# Antibody recognition of the strand and helix surface of an acylphosphatase

A lone histidine marks the site examined here on an acylphosphatase from Methanomicrobiales. It sits on a helix, beside β-strands that carry a mixture of aliphatic and charged side chains.

Target sequence: MERITAIARGRVQGVGYRHFVETCARATGVHGYVKNLPDGSVEMVAESSPASLSDFIRYAHARDNPGIHVEQIDVSPGPATGEYRGFRVEW

Starting antibody Fv: VH: EVQLVESGGGLVQPGGSLRLSCAASGFTFSSRFIHWVRQAPGKGLEWVARIIPASGNTRYADSVKGRFTISADTSKNTAYLQMNSLRAEDTAVYYCAKWADVDFNPSLGVWGQGTLVTVSS VL: DIQMTQSPSSLSASVGDRVTITCRASQDLSLFDIIYLAWYQQKPGKAPKLLIYWADKLQSGVPSRFSGSGSGTDFTLTISSLQPEDFATYYCQQQVRYTYTFGQGTKVEIK

All structures were computed, and every statement about binding rests on a prediction for the modelled interface, not on a measurement. Antibody residues are labelled VH or VL and numbered sequentially along each chain; unlabelled residues belong to the target. Each mutant was compared with the parent sequence, meaning the best design up to that point.

## CDR-L1 and CDR-H3

The starting design could not be placed reliably on the target, so VL Leu31 in CDR-L1 had no assignable partners. Once VL Leu31Val was made, the antibody was predicted to grip the target more loosely than the parent sequence did. The mutant also lacked a dependable placement, leaving no contacts to explain the result, and was discarded.

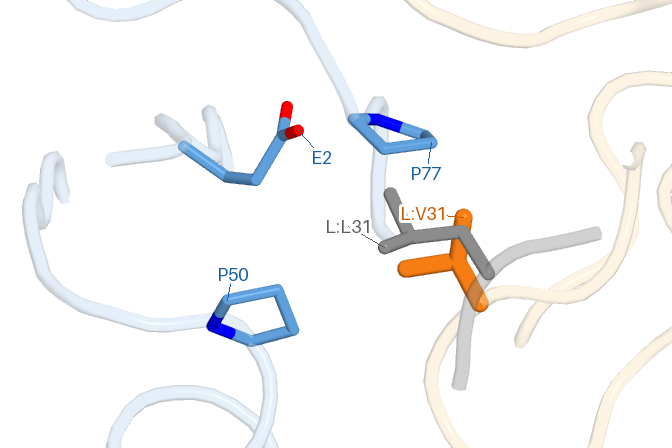
VL Leu31Val near Glu2, Pro50 and Pro77, with the old side chain gray, the new one orange and target residues blue, as in all close-ups. Each close-up shows one of several predicted models, with close polar atoms joined by dashes; the discussion ignores those that don't recur across predictions.

VH Trp99His + Phe104Trp changed two CDR-H3 aromatics whose partners were likewise unknown. Given these substitutions, the mutant was expected to far surpass the parent sequence in binding, and both were carried forward. A defined complex emerged, with VH His99 hydrogen bonded to Asp74. VH Trp104 lay against Ile57 and Val75, its main chain hydrogen bonded to that of Ile73. A polar anchor beside a hydrophobic one plausibly fixed the loop, although their contributions could not be separated.

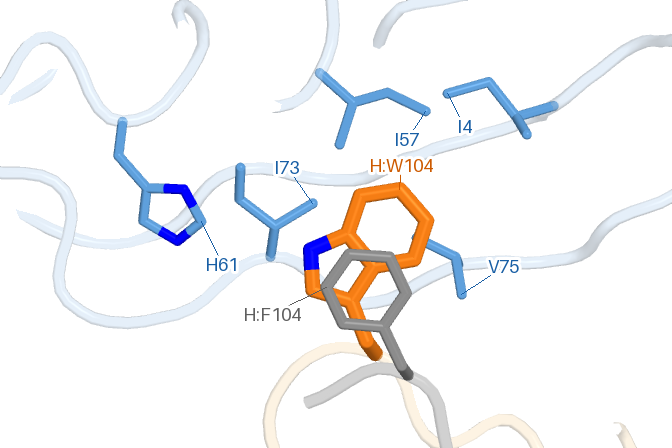
VH Phe104Trp with Ile4, Ile57, His61, Ile73 and Val75.

VH Val102Asn + VL Phe32Leu replaced a valine that grazed Gln72 and a phenylalanine resting on Ile4, Pro50, Leu53 and Ser54. Introduced together, they gave an improved predicted affinity and were retained. VH Asn102 and VH Asp101 formed backbone hydrogen bonds to Gln72, although the latter lost a salt bridge to Arg9. VL Leu32 kept all the ring's partners except Pro50, and VH Trp104 reached Ile4 and Ile73. The smaller leucine may have let both loops settle closer.

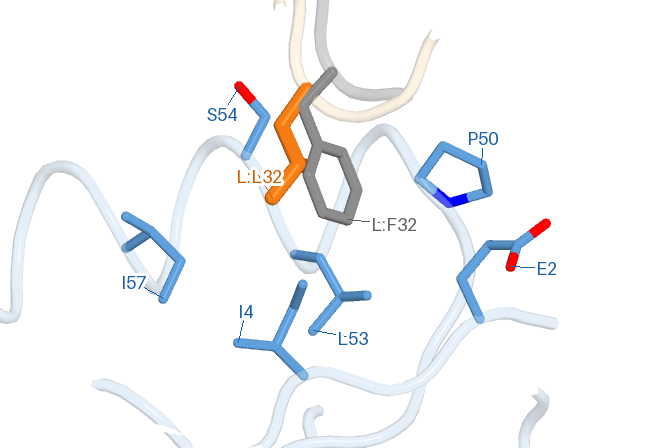
VL Phe32Leu with Glu2, Ile4, Pro50, Leu53, Ser54 and Ile57.

VH Ser30Ala + VL Leu31Phe altered a serine hydrogen bonded to Asp39 and a leucine touching Glu2 and Pro50. The modelled interaction suffered greatly, and the pair was dropped. Alanine still met Asp39 but had no hydroxyl to offer it. The phenylalanine shifted from Pro50 towards Ile4 and Pro77, while VH Trp104 lost Ile4 and His61. Either the missing bond or crowding by the ring could have been responsible.

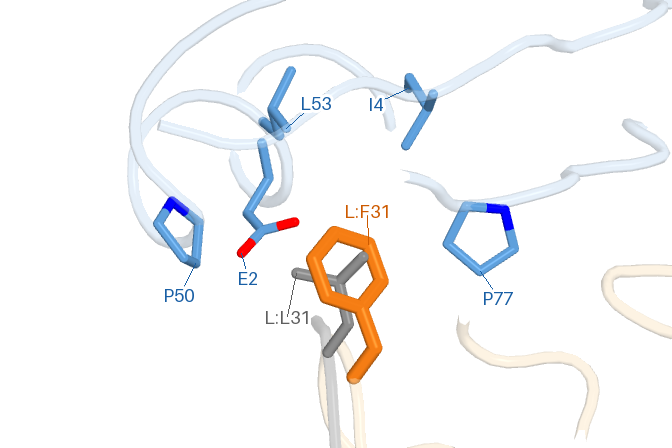
VL Leu31Phe with Glu2, Ile4, Pro50, Leu53 and Pro77.

## The groove between helix and strand

In the parent sequence, VH Arg32 lay against the like-charged Arg9, VH Trp104 occupied the groove formed by Ile4, Ile57, His61, Ile73 and Val75, and VL Tyr36 touched Pro77. VH Arg32Leu + VH Trp104Arg + VL Tyr36Ser strongly disfavored predicted binding and was rejected. No reliable complex remained. Placing a charge in a largely aliphatic groove was the likeliest cause, though it was not tested alone.

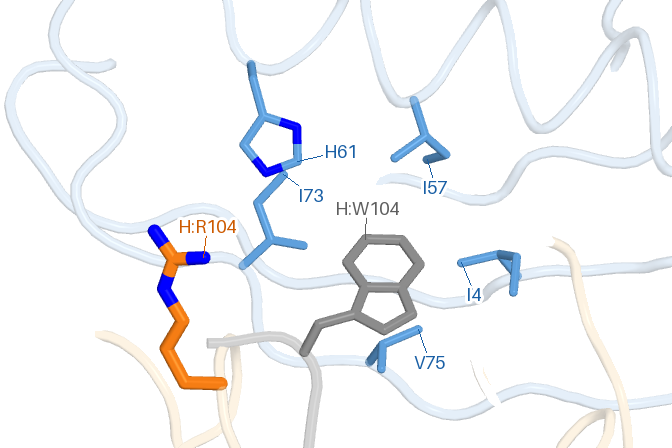
VH Trp104Arg, laid onto the earlier design's pose, with Ile4, Ile57, His61, Ile73 and Val75.

VH Asp101Asn + VL Tyr98Phe modified a residue with a backbone hydrogen bond to Gln72 and a ring resting on Pro79. With both made, the computed grip was looser, so the parent sequence stood. Both contacts survived, and VH Ser31 gained a hydrogen bond to Arg9, so the contacts did not explain the decline. Removing a negative charge near Arg9 may have mattered.

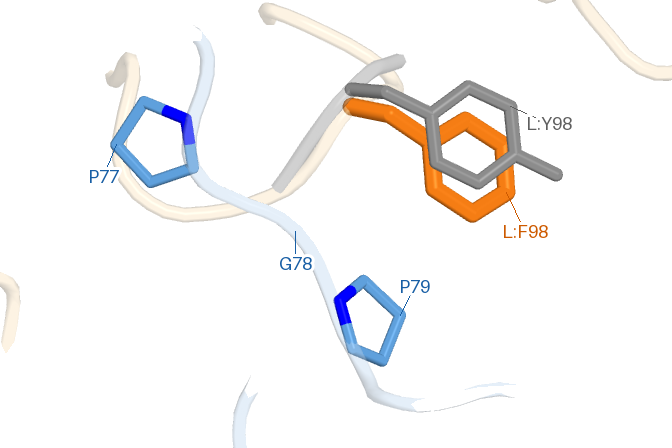
VL Tyr98Phe with Pro77, Gly78 and Pro79.

VH Arg32Lys + VH Ile52Tyr + VL Val96Leu changed residues that respectively touched Arg9, touched Ile7, and skimmed Pro77 and Gly78. This mutant was expected to fall far short of the parent sequence and was set aside. The lysine kept the unfavorable charge without resting on Arg9, the tyrosine extended to Leu37, and the leucine made a main-chain hydrogen bond with Gly78. Meanwhile, VH Thr28 and VH Ser31 lost Asp39, and VH Phe33 lost Thr5, suggesting that CDR-H1 had been displaced, perhaps by the bulky tyrosine.

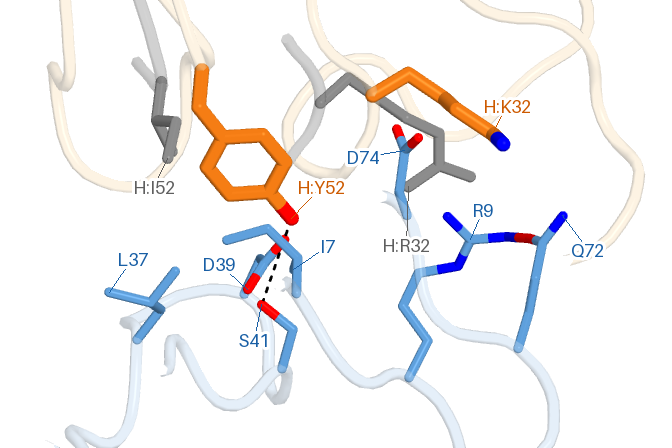
VH Ile52Tyr and VH Arg32Lys with target residues including Ile7, Arg9, Leu37 and Asp39.

VH Trp104Leu exchanged only the indole that spanned the groove from Ile4 to His61. It gave a greatly improved predicted affinity and was adopted. Leucine relinquished Ile4 but kept Ile57, His61, Ile73, Val75 and the main-chain bond to Ile73. Nearby, VH Asp103 settled against His61, VL Leu31 reached Ile4, and VL Asp33 hydrogen bonded to Ser54, although VL contacts with Pro77 and Pro79 were lost. The groove apparently suited a compact aliphatic group that left room for neighboring residues.

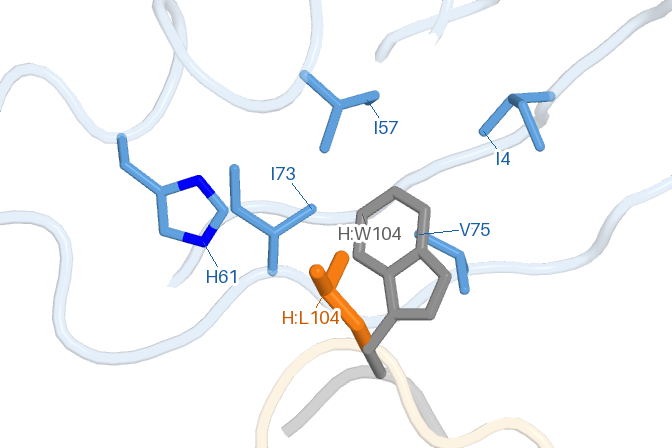
VH Trp104Leu with Ile4, Ile57, His61, Ile73 and Val75.

VH Leu104Met + VL Tyr98Asp replaced that leucine and the tyrosine on Pro79. The modelled interaction was essentially unaffected, and the parent sequence was kept. Methionine reproduced the leucine's contacts, and aspartate still touched Pro79. The groove thus seemed to tolerate another nonpolar chain of similar size.

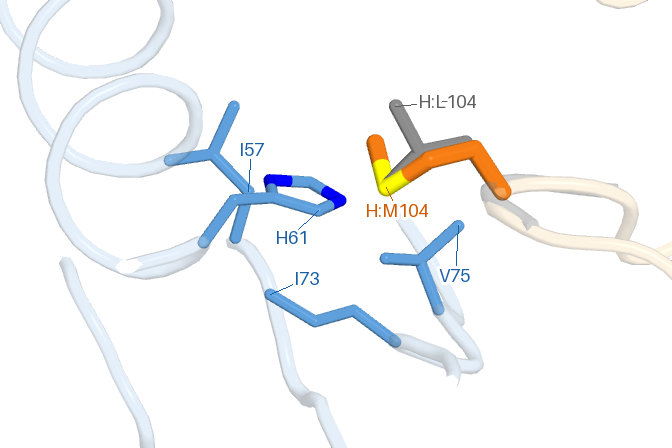
VH Leu104Met with Ile57, His61, Ile73 and Val75.

## His61 and the exposed strand

VH Arg50 hydrogen bonded to Ser76, while VH Asp103 lay against His61 and Gln72 and hydrogen bonded to both His61 and the Ile73 backbone. VH Arg50Asn + Asp103Ile strongly disfavored computed binding and was not retained. Asparagine preserved the Ser76 bond, but isoleucine kept only the Gln72 contact, and VH Leu104 lost His61. The loss of hydrogen bonding at VH position 103 was the more evident explanation.

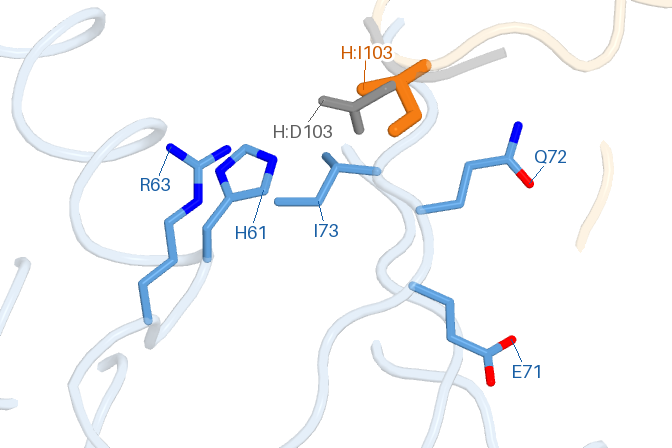
VH Asp103Ile with His61, Arg63, Glu71, Gln72 and Ile73.

VH Phe33Asn + Asp101Pro + Asp103Asn changed the ring covering Thr5, Ile7, Asp74, Val75 and Ser76, together with the aspartates bonded to Gln72 and to His61 and Ile73. Once these were made, the predicted grip was far looser, and the mutant was discarded. It could no longer be positioned with any certainty. Removing a broad aromatic contact or constraining CDR-H3 with proline could each have contributed.

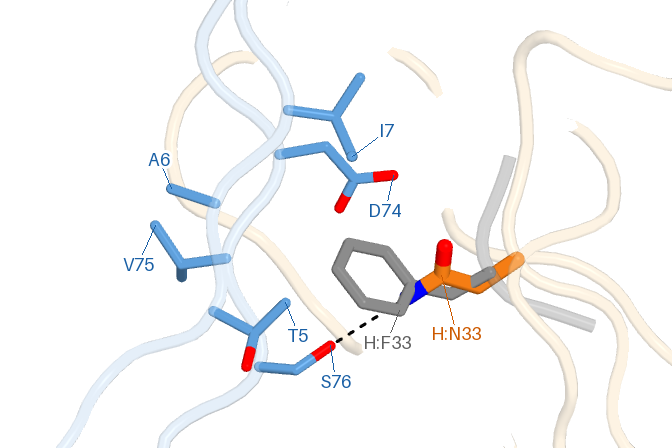
VH Phe33Asn with Thr5, Ala6, Ile7, Asp74, Val75 and Ser76.

## The N-terminal strand and adjoining helix

VL Tyr36Phe + Tyr98Glu + Thr99Pro replaced a tyrosine brushing Val75, the tyrosine on Pro79 and a threonine with no persistent partner. The mutant was expected to surpass the parent sequence, and all three substitutions were carried forward. VL Phe36 rested on Val75, VL Glu98 formed a salt bridge with Arg3, and VL Arg97 gained Gly78 and Pro79. The acid may have offset repulsion between Arg3 and nearby VH arginines. VL Pro99 made no lasting contact, so any effect was probably conformational.

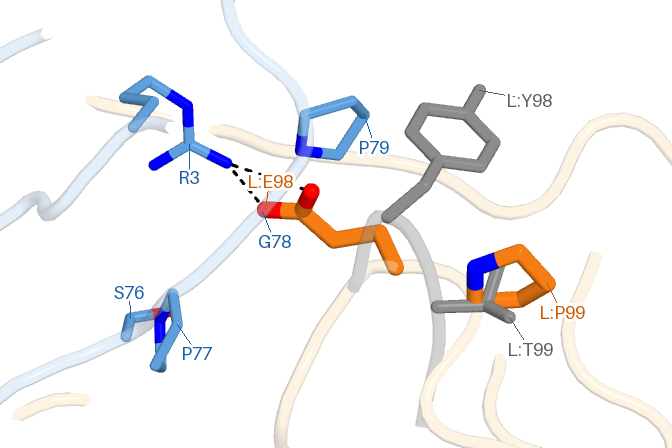
VL Tyr98Glu and VL Thr99Pro with Arg3, Ser76, Pro77, Gly78 and Pro79.

VH Asp103Pro + VL Leu31Asn altered the aspartate bonded to His61 and Ile73 and the leucine resting on Ile4, Pro50 and Pro77. Predicted affinity was compromised, and neither was kept. Proline retained only Gln72, and asparagine merely grazed the leucine's former partners. VH Asn102 also lost its bond to Gln72, and VH Leu104 lost Ile57. Each new side chain seemed mismatched, one unable to hydrogen bond and the other too polar for its patch.

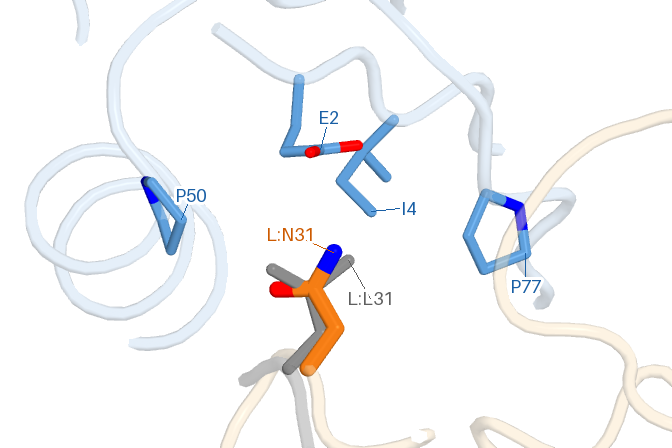
VL Leu31Asn with Glu2, Ile4, Pro50 and Pro77.

VH Asn57Ser + VL Leu32Phe + VL Glu98Leu changed a marginal contact with the sheet around Glu43, a leucine on Ile4, Leu53 and Ile57, and the partner of Arg3. The combination disfavored modelled binding and was rejected. The serine remained marginal, and VL Leu98 touched Pro79 in place of the salt bridge. VL Phe32 added Ser54, but VL Leu31 lost Ile4 and VL Asp33 lost its Ser54 bond. Both the missing charge and renewed crowding were plausible causes.

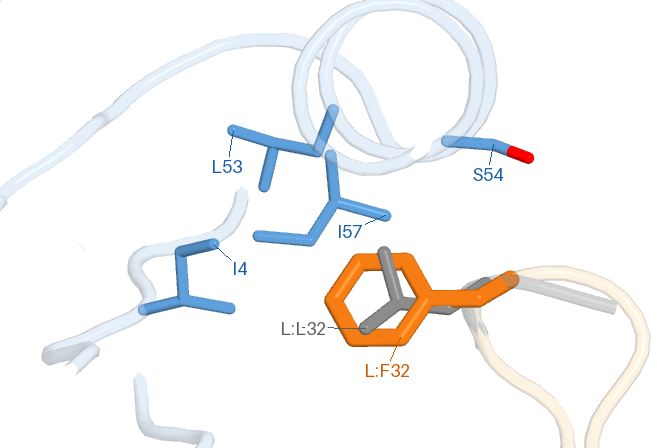
VL Leu32Phe with Ile4, Leu53, Ser54 and Ile57.

## The strand edge and sheet face

VH Asp103Thr + VL Glu98Asp again changed the residue bonded to His61 and Ile73, along with the partner of Arg3. The computed interaction was largely unaffected, and the parent sequence stood. Threonine lost His61 but kept the hydrogen bond to the Ile73 backbone, while aspartate maintained the salt bridge. Since isoleucine and proline had lost both bonds, the one to Ile73 appeared the more important.

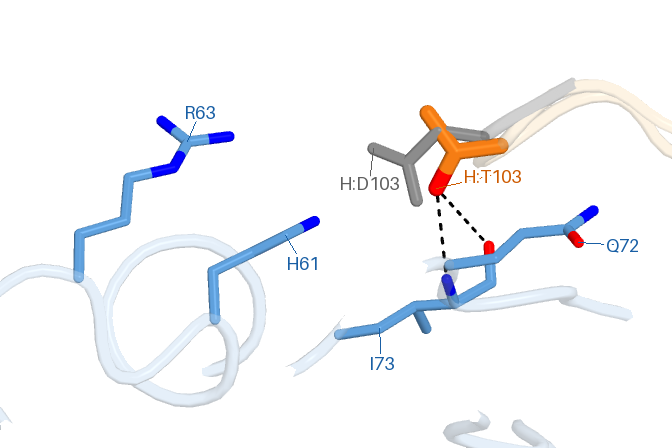
VH Asp103Thr with His61, Arg63, Gln72 and Ile73.

VH Ile52Leu exchanged the side chain lying on Ile7 and Glu43 for its isomer. The mutant was predicted to grip about as tightly as the parent sequence and was not adopted. Leucine kept both contacts, although VH Phe33 lost Ile7, suggesting that branching mattered little at this size.

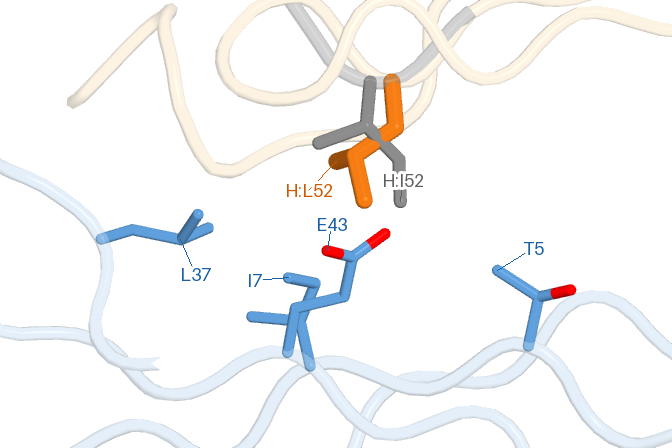
VH Ile52Leu with Thr5, Ile7, Leu37 and Glu43.

## Requirements of the site

The best design carried VH Trp99His + Val102Asn + Phe104Leu and VL Phe32Leu + Tyr36Phe + Tyr98Glu + Thr99Pro. It had a well-defined modelled interface and was predicted to bind far better than the starting antibody.

Final sequence: VH: EVQLVESGGGLVQPGGSLRLSCAASGFTFSSRFIHWVRQAPGKGLEWVARIIPASGNTRYADSVKGRFTISADTSKNTAYLQMNSLRAEDTAVYYCAKHADNDLNPSLGVWGQGTLVTVSS VL: DIQMTQSPSSLSASVGDRVTITCRASQDLSLLDIIFLAWYQQKPGKAPKLLIYWADKLQSGVPSRFSGSGSGTDFTLTISSLQPEDFATYYCQQQVREPYTFGQGTKVEIK

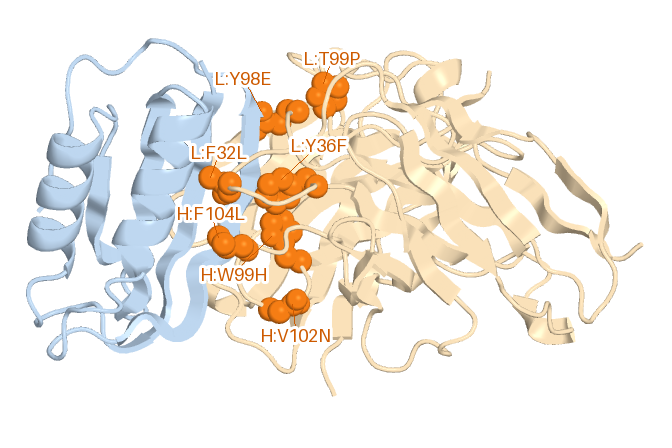
The final complex, with the target pale blue, the antibody pale orange and side chains that differ from the start as orange spheres.

The predictions favored a medium-sized nonpolar residue, leucine or methionine, at VH 104 in the groove lined by Ile57, His61, Ile73 and Val75. The large gain from leucine over tryptophan was the clearest individual effect. Leucines at VL 31 and 32 extended this hydrophobic contact over Ile4 and the helix, while VH Phe33 and an aliphatic residue at VH 52 covered the sheet around Ile7.

The favored polar features, inferred mostly from combined substitutions, were VH His99 against Asp74, CDR-H3 backbone bonds to Gln72 and Ile73, and aspartate or threonine at VH 103. A hydroxyl at VH 30 suited Asp39, and an acid at VL 98 suited Arg3.

The predictions argued against charge or excess bulk in the groove, aromatic rings at VL 31, VL 32 or VH 52, smaller or polar replacements for VL Leu31 and VH Phe33, and residues at VH 103 that cannot hydrogen bond to the strand edge.